Designing a small helical binder for a mannose PTS component

A methionine, with its flexible, oily side chain, sits on a helix at the centre of this binding site. The target is a bacterial PTS system mannose-specific EIIBCA component, possibly just one domain of it.

Target sequence: MYIVGVTSCSTGIAHTYMAAEAIKKAAKKLGYKAKVETQGSIGIENKLSKTDIEGADLIIIATDVSMREPERFQGHKVFNCSTEKFIKNRDQALQEAIEFFS

Starting binder, 93 residues: SEEEDEELLEEIIEDSMNLVRDVARRYIRRNPNVSDEDLLKYFYKLMKEFFYSYAYILYPDNPEFQRLVKEYFRKNRRDIVEWIKELIREIRQ

Here is the predicted structure of the unmutated complex.
Amino acid sequence: MYIVGVTSCSTGIAHTYMAAEAIKKAAKKLGYKAKVETQGSIGIENKLSKTDIEGADLIIIATDVSMREPERFQGHKVFNCSTEKFIKNRDQALQEAIEFFS
Amino acid sequence: SEEEDEELLEEIIEDSMNLVRDVARRYIRRNPNVSDEDLLKYFYKLMKEFFYSYAYILYPDNPEFQRLVKEYFRKNRRDIVEWIKELIREIRQ
């Protein structure tokens, strides 16, 4: 199973990276692959390609502000939540995303 | 309990250090001309934000633990700074 994600937050820089780490750790615990794009104060990192998005089994948008380049996801089913949802309880948040896509 | 608090604190420390390490590798590679002094200031601020955000988000109803996390950060400021300096040195090699 291949999970892709985007994280972004409005205040400071920490929530973006904390949510990205939470997604990756939750995926790793289940033996899933994950790639998470961060849109933080130092710009876009780990940017998702068209191939990444088209090949993903789950698409997670964990953002507190409008993400950059949202048109990449037009026509795709996405699980939308706040950064804090994954930071608070990463395993439960991932289970909810899995159920959303089932 | 004191043992439970120590385990929770160790998790916050480990997660924060891993995140700073990951961000630092990418930031330094993208900004090779930023001074070590400015890198230190940036990563110190980032480490503090991770410690405090983890404490408040994971334990919103435990102000005593939140204070313990903040006190640990303040008390260990020198060790944190030295860890960041070594990290910068390692990445630049």
């Amino acid at each position: 199973m291949y999970i892709v994600g985007v994280t972004s937050c409005s205040t400071g820089i920490a929530h973006t990276y904390m949510a990205a780490e939470a997604i990756k750790k939750a995926a790793k615990k289940l033996g899933y692959k994950a790639k998470v794009e961060t849109q933080g104060s130092i710009g876009i990192e780990n940017k998702l390609s068209k191939t990444d998005i088209e090949g993903a089994d789950l698409i997670i948008i964990a953002t507190d502000v409008s993400m950059r380049e949202p048109e990449r996801f037009q026509g795709h089913k996405v699980f939308n939540c706040s950064t804090e949802k994954f930071i608070k309880n990463r395993d439960q948040a991932l289970q909810e995303a899995i159920e959303f896509f089932s | 309990s004191e043992e439970e608090d120590e385990e929770l604190l160790e998790e916050i420390i480990e997660d924060s250090m891993n995140l700073v390490r990951d961000v630092a590798r990418r930031y330094i590679r993208r900004n090779p001309n930023v001074s070590d002094e400015d890198l230190l200031k940036y990563f110190y601020k980032l480490m503090k934000e991770f410690f405090y955000s983890y404490a408040y988000i994971l334990y919103p109803d435990n102000p005593e633990f939140q204070r313990l996390v903040k006190e640990y950060f303040r008390k260990n400021r020198r060790d944190i700074v030295e860890w960041i300096k070594e990290l910068i040195r390692e990445i630049r090699q």

Every structure and outcome here is computed, and none rests on a binding measurement.

That methionine is target Met18. Binder helix 1, including positions 15 to 30, lies across target Tyr17, Glu21 and a loop holding Ile42 and Glu45. Binder helix 2, including positions 42 to 58, runs from the target's Ile13 loop past Met18 to Ile87 and Lys88. Each candidate mutates the parent, the best binder so far, and is compared with it.

Candidate 1. Q: What do Glu49Arg and Phe50Leu do together? A: They are predicted to be neutral, so the parent stays. Arg49 touches target Gly12 but loses the glutamate's hydrogen bond to the target Ile13 backbone. Leu50 keeps target Ala14 and Met18 while releasing Tyr17. New contacts from binder Tyr42 and Leu46 may offset the losses.

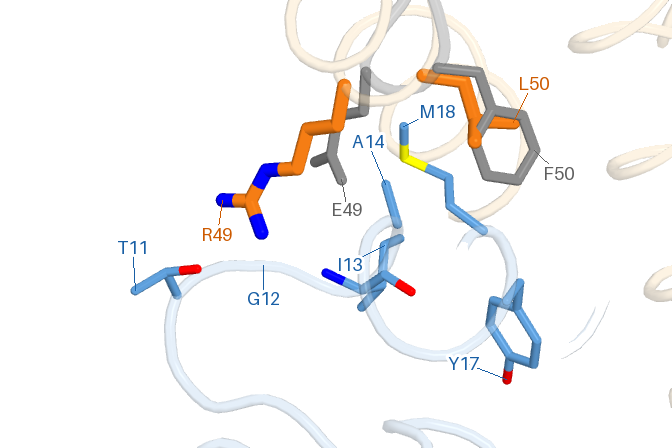
Phe50Leu and Glu49Arg near target Gly12, Ile13, Ala14, Tyr17 and Met18, with old side chains gray, new ones orange and target residues blue. Only one of the repeated predictions is pictured each time, with dashes for its possible hydrogen bonds; the text goes by what most predictions agree on, which may be fewer bonds.

Candidate 2. Q: How does Tyr54Gln fare? A: It ranks worse and is dropped. Glutamine still meets target Met18, as the ring did, but binder Leu19 loses Met18 and binder Asp15 loses its salt bridge to target Lys25. The mutation may shift how helix 1 sits.

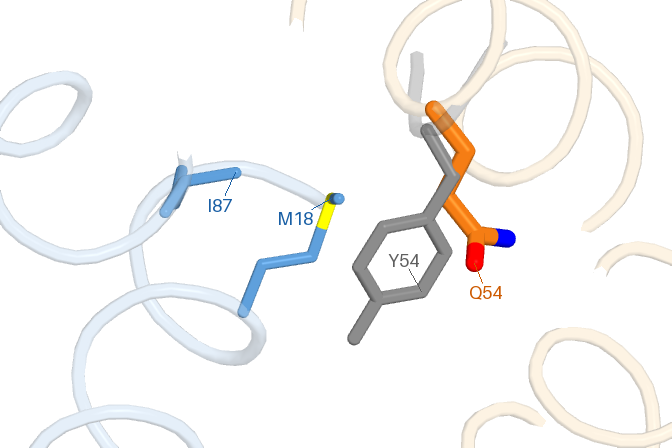
Tyr54Gln beside target Met18 and Ile87.

Candidate 3. Q: What about Tyr54Glu with Ile57Met? A: The pair is predicted to bind worse. Glu54 stays against target Met18, while Met57 keeps target His15, Glu84 and Ile87 but misses Lys88. Binder Asp15 and Leu19 again lose contacts, which gains at Leu46 and Glu49 apparently cannot repay.

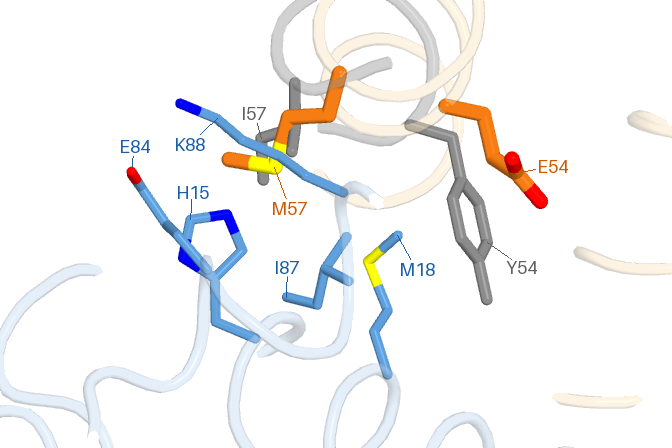
Ile57Met and Tyr54Glu with target His15, Met18, Glu84, Ile87 and Lys88.

Candidate 4. Q: What follows from Leu46Lys and Ser53Ala? A: The candidate ranks far worse, and the model cannot place it reliably. In the parent, Leu46 rests against target Ile13 and Ser53 against Met18. A charge on that oily isoleucine is a plausible cause, though neither mutation is tested alone.

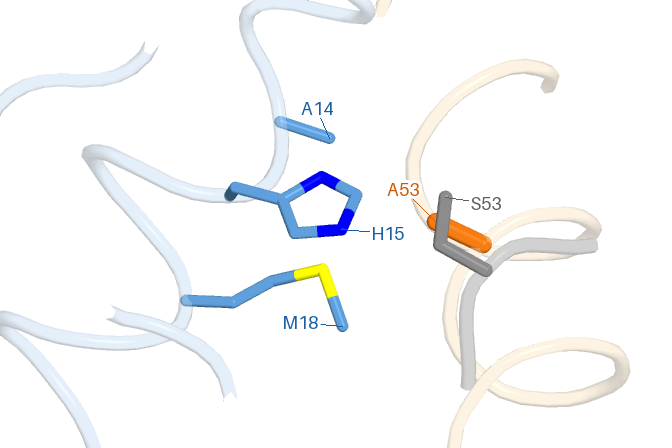
Ser53Ala near target Ala14, His15 and Met18.

Candidate 5. Q: How do Tyr27Gln and Tyr42Phe compare? A: They are predicted to be beneficial, and both enter the parent. Gln27 keeps the contact with target Ile42. Phe42 stays on target Ile13, giving up the hydroxyl's hydrogen bond to Ser41, and binder Glu49 gains one to the target Ala14 backbone. A plain ring may suit this nonpolar patch, but the credit cannot be divided.

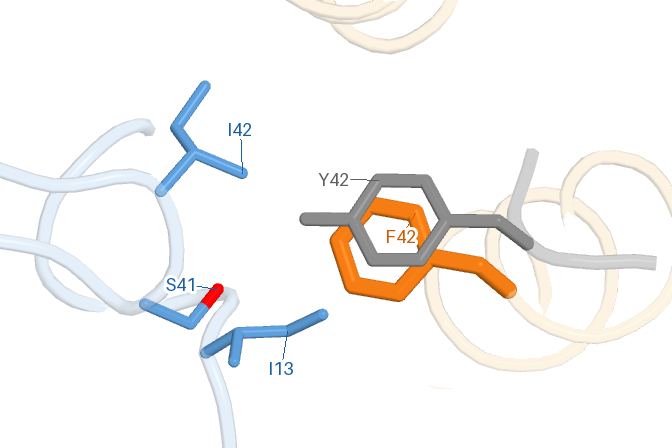
Tyr42Phe with target Ile13, Ser41 and Ile42.

Candidate 6. Q: What is the effect of Phe42Leu, Phe50Met and Ile57Thr? A: The trio ranks worse. Leu42 retains target Ile13, but Met50 leaves target Ala14 and Tyr17, keeping only Met18. Threonine, smaller and more polar than isoleucine, no longer reaches target His15 or Glu84, which may account for some of the decline.

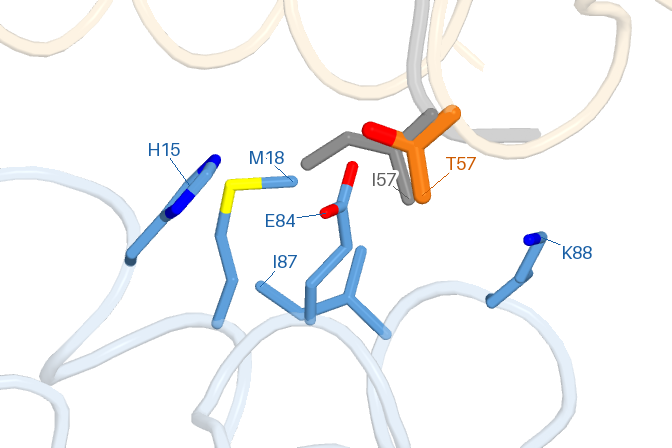
Ile57Thr among target His15, Met18, Glu84, Ile87 and Lys88.

Candidate 7. Q: And Phe50Ile alone? A: This binder is predicted to bind better and becomes the parent. Isoleucine touches only target Met18, leaving Ala14 and Tyr17. Meanwhile binder Leu19 meets target Tyr17, and binder Ser53 hydrogen-bonds to target His15. Removing the ring may let the helices settle, although the same gains appear in candidate 6, so they cannot guarantee an improvement.

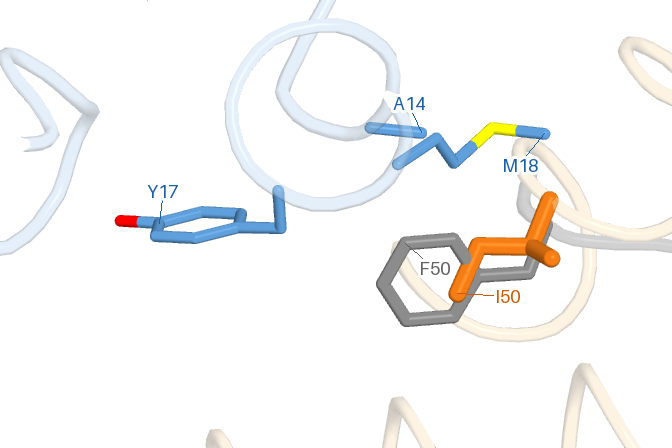
Phe50Ile beside target Ala14, Tyr17 and Met18.

Candidate 8. Q: What happens with Glu3Lys and Glu49Gln? A: Together they are predicted to be strongly deleterious. Position 3 has no lasting target contact with either side chain. Gln49 keeps the hydrogen bonds to the backbone of target Ile13 and Ala14 but slips off Gly12. These small contact changes hardly explain so large a fall.

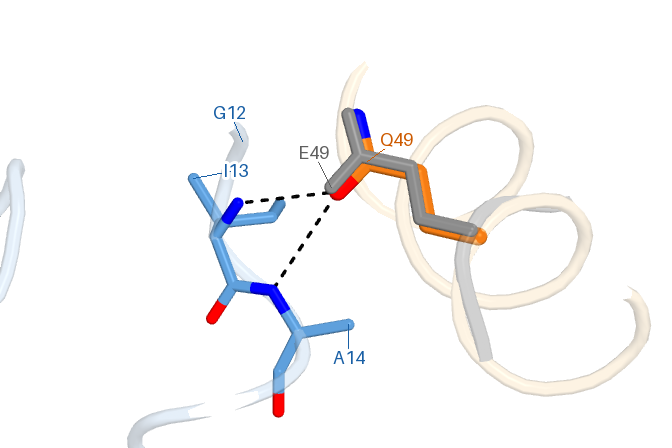
Glu49Gln at target Gly12, Ile13 and Ala14.

Candidate 9. Q: What does Glu49Gln do by itself? A: It ranks worse, even with the Gly12 contact and backbone hydrogen bonds intact. Backbone NH groups near the start of a helix, as here on the target, generally favor a negative partner, so a neutral amide may be a poorer match. The steeper fall in candidate 8 suggests that Glu3Lys adds its own cost.

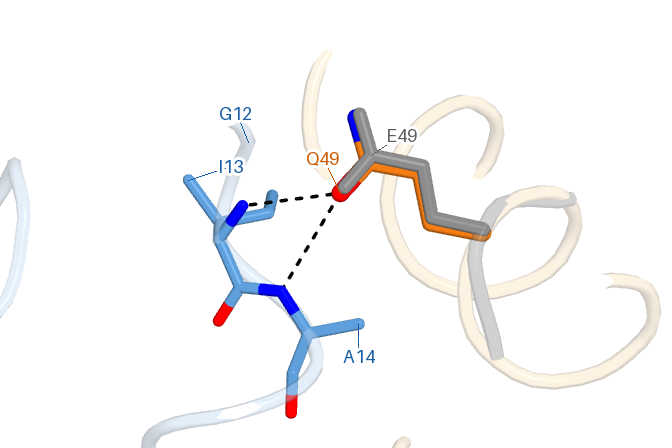
Glu49Gln facing target Gly12, Ile13 and Ala14.

Candidate 10. Q: What if Arg30Lys accompanies Glu49Gln? A: The result is again less likely to bind, by the model. Position 30 moves its hydrogen bond from the backbone of target Ile42 to that of Ile44, while Gln49 keeps the glutamate's contacts. The lost charge at 49 could suffice to explain this.

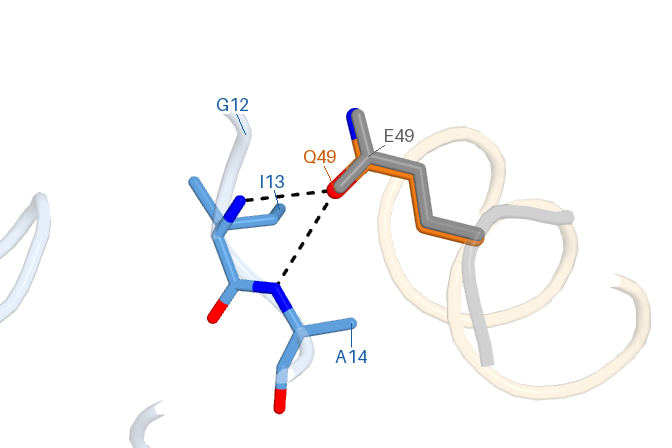
Glu49Gln next to target Gly12, Ile13 and Ala14.

Candidate 11. Q: Where do Phe42Trp and Glu49Lys land? A: They rank worse. The larger ring adds target Tyr17 to Ile13 and Ile42, but binder Leu46 loses target Ile13. Lys49 touches target Ala14 without the backbone hydrogen bonds, as expected of a side chain that cannot accept them. Either mutation could be responsible.

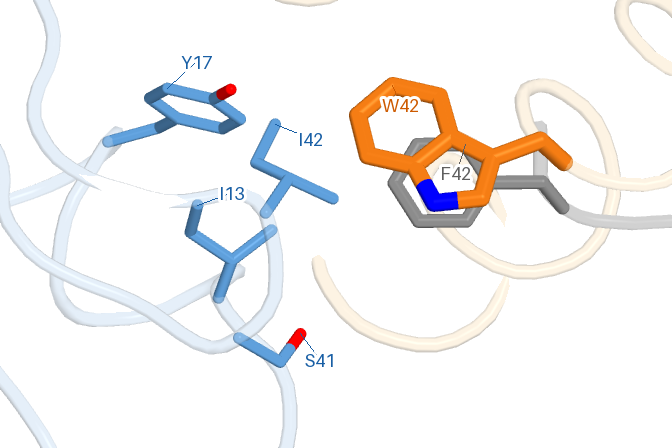
Phe42Trp with target Ile13, Tyr17, Ser41 and Ile42.

Candidate 12. Q: How does Tyr54Ser turn out? A: It is predicted to be neutral and is not kept. Serine only grazes target Met18, and binder Asp22 moves away from the like charge of target Glu21, which may compensate. The ring thus seems dispensable in this parent, though longer polar replacements fared worse earlier.

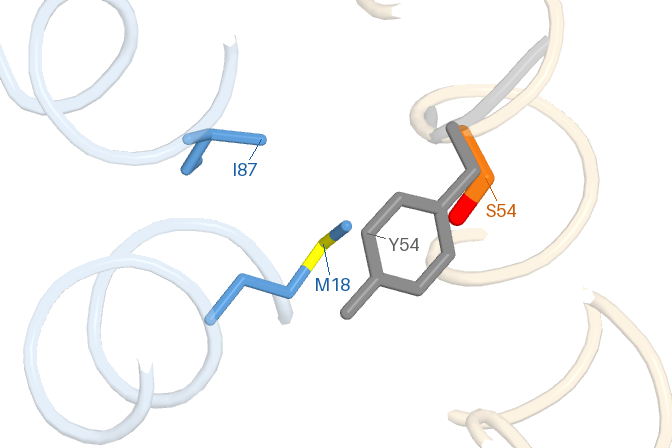
Tyr54Ser near target Met18 and Ile87.

Candidate 13. Q: What comes of Arg26Thr, Ile50Phe and Ile57Ala? A: The model ranks this far worse and finds no trustworthy arrangement of the complex. Threonine cannot form Arg26's salt bridge to target Glu45, Phe50 reverses an earlier gain, and alanine is probably too short to fill the place between target His15, Glu84, Ile87 and Lys88. All may contribute.

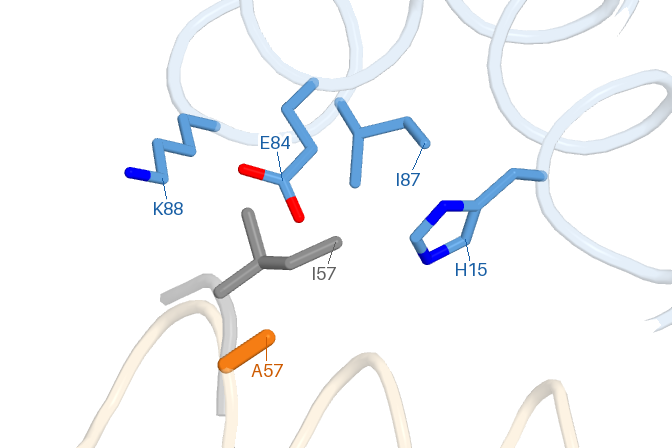
Ile57Ala with target His15, Glu84, Ile87 and Lys88.

Candidate 14. Q: What about Phe42Asn plus Ile57Phe? A: Predicted binding is far worse. Phe57 keeps the isoleucine's neighbours, but small, polar Asn42 loses target Ile42 and hardly reaches Ile13. Uncovering those isoleucines is the likelier cause, though the ring at 57 could also fit poorly.

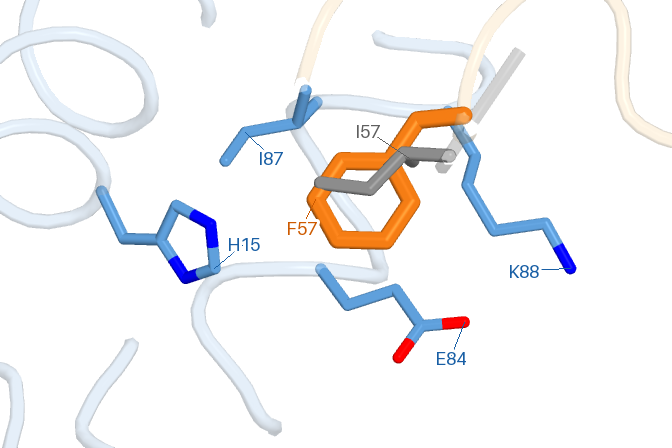
Ile57Phe among target His15, Glu84, Ile87 and Lys88.

Candidate 15. Q: What do Asp22Lys and Lys41Leu change? A: The ranking is about level, and the parent stands. Lys22 turns a repulsion with target Glu21 into a salt bridge, while position 41 stays off the interface. At target Glu45, binder Arg26 loses its salt bridge and Gln27 gains a hydrogen bond, so the changes may cancel.

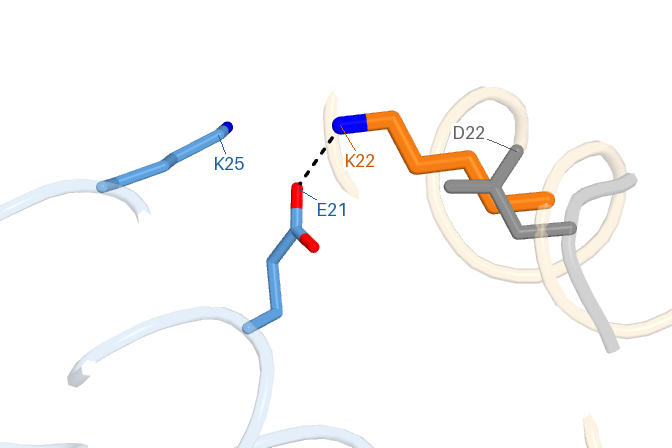
Asp22Lys near target Glu21 and Lys25.

Candidate 16. Q: How do Glu49Leu and Ile50Val perform? A: They are predicted to be highly deleterious. Leu49 touches target Ile13 but cannot hydrogen-bond to the loop backbone, and Val50 meets target Ala14 as well as Met18. Binder Phe42 loses target Ile13, Leu46 loses Ala14, and Arg26 loses Glu45, suggesting a wider loosening.

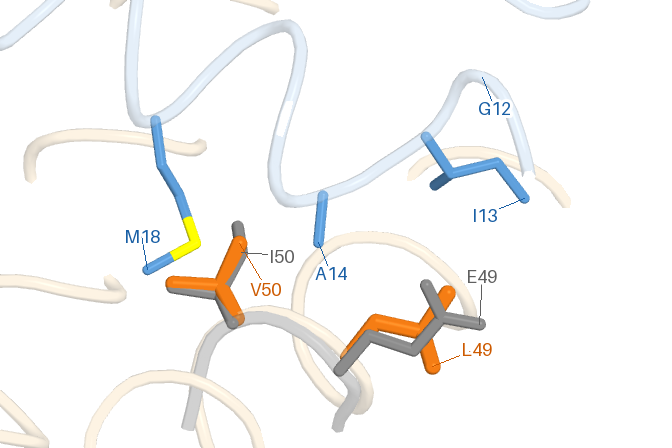
Glu49Leu and Ile50Val with target Gly12, Ile13, Ala14 and Met18.

Candidate 17. Q: What is the result of Asp22Lys, Arg30Lys and Ser53Gly? A: The candidate ranks better, and all three are carried forward. Lys22 again pairs with target Glu21, and binder Gln27 hydrogen-bonds to target Glu45. Lys30 gives up the backbone bond to target Ile42 and just brushes Asn46. Gly53 loses the bond to target His15 and most contact with Met18. Charge matching may help, but Asp22Lys brought no net gain in candidate 15, so the cause remains open.

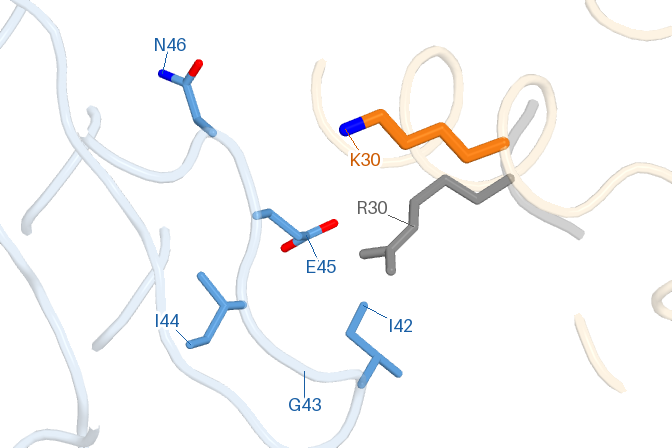
Arg30Lys along target Ile42, Gly43, Ile44, Glu45 and Asn46.

Candidate 18. Q: What do Arg26Gln and Phe51Met bring? A: The binder is more likely to bind, by the model, and both are kept. Arg26 by now only skims target Tyr17 and Glu45, and Gln26 is similarly marginal at Asn46. Neither Phe51 nor Met51 holds a target contact. Binder Tyr54 newly reaches target Ile87, hinting at an indirect adjustment.

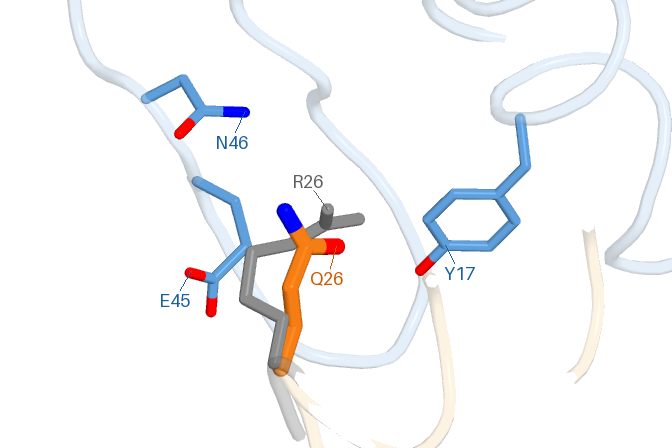
Arg26Gln near target Tyr17, Glu45 and Asn46.

Candidate 18 is the best overall. It ranks far better than the start and has a confidently predicted interface, carrying Asp22Lys, Arg26Gln, Tyr27Gln, Arg30Lys, Tyr42Phe, Phe50Ile, Phe51Met and Ser53Gly.

Final binder: SEEEDEELLEEIIEDSMNLVRKVARQQIRKNPNVSDEDLLKFFYKLMKEIMYGYAYILYPDNPEFQRLVKEYFRKNRRDIVEWIKELIREIRQ

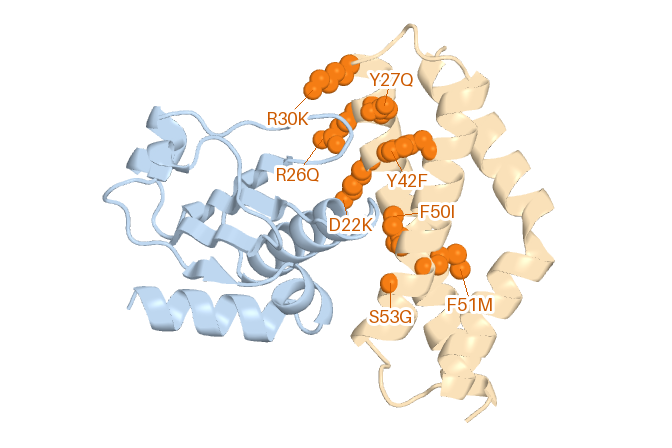
The final complex, with the target pale blue, the binder pale orange and side chains that differ from the start as orange spheres.

So what does this target want? The predictions favor nonpolar cover along binder helix 2: Phe42 and Leu46 over target Ile13, Ile50 and Tyr54 on Met18, and Ile57 between His15, Glu84, Ile87 and Lys88. Within that stripe they favor a glutamate at 49, accepting hydrogen bonds from the backbone of target Ile13 and Ala14. The clearest evidence is for isoleucine over phenylalanine at 50 and glutamate over glutamine at 49.

On helix 1, the favored design lays Leu19 and Val23 against target Tyr17, and Gln27 against target Ile42. Its Lys22 and Lys30 form salt bridges with target Glu21 and Glu45, though neither is shown to help alone.

The predictions discourage glutamine at 49 or 54. More tentatively, since these mutations come in combinations, they argue against polar or charged side chains at 42 and 46, leucine or lysine at 49, and replacing Ile57.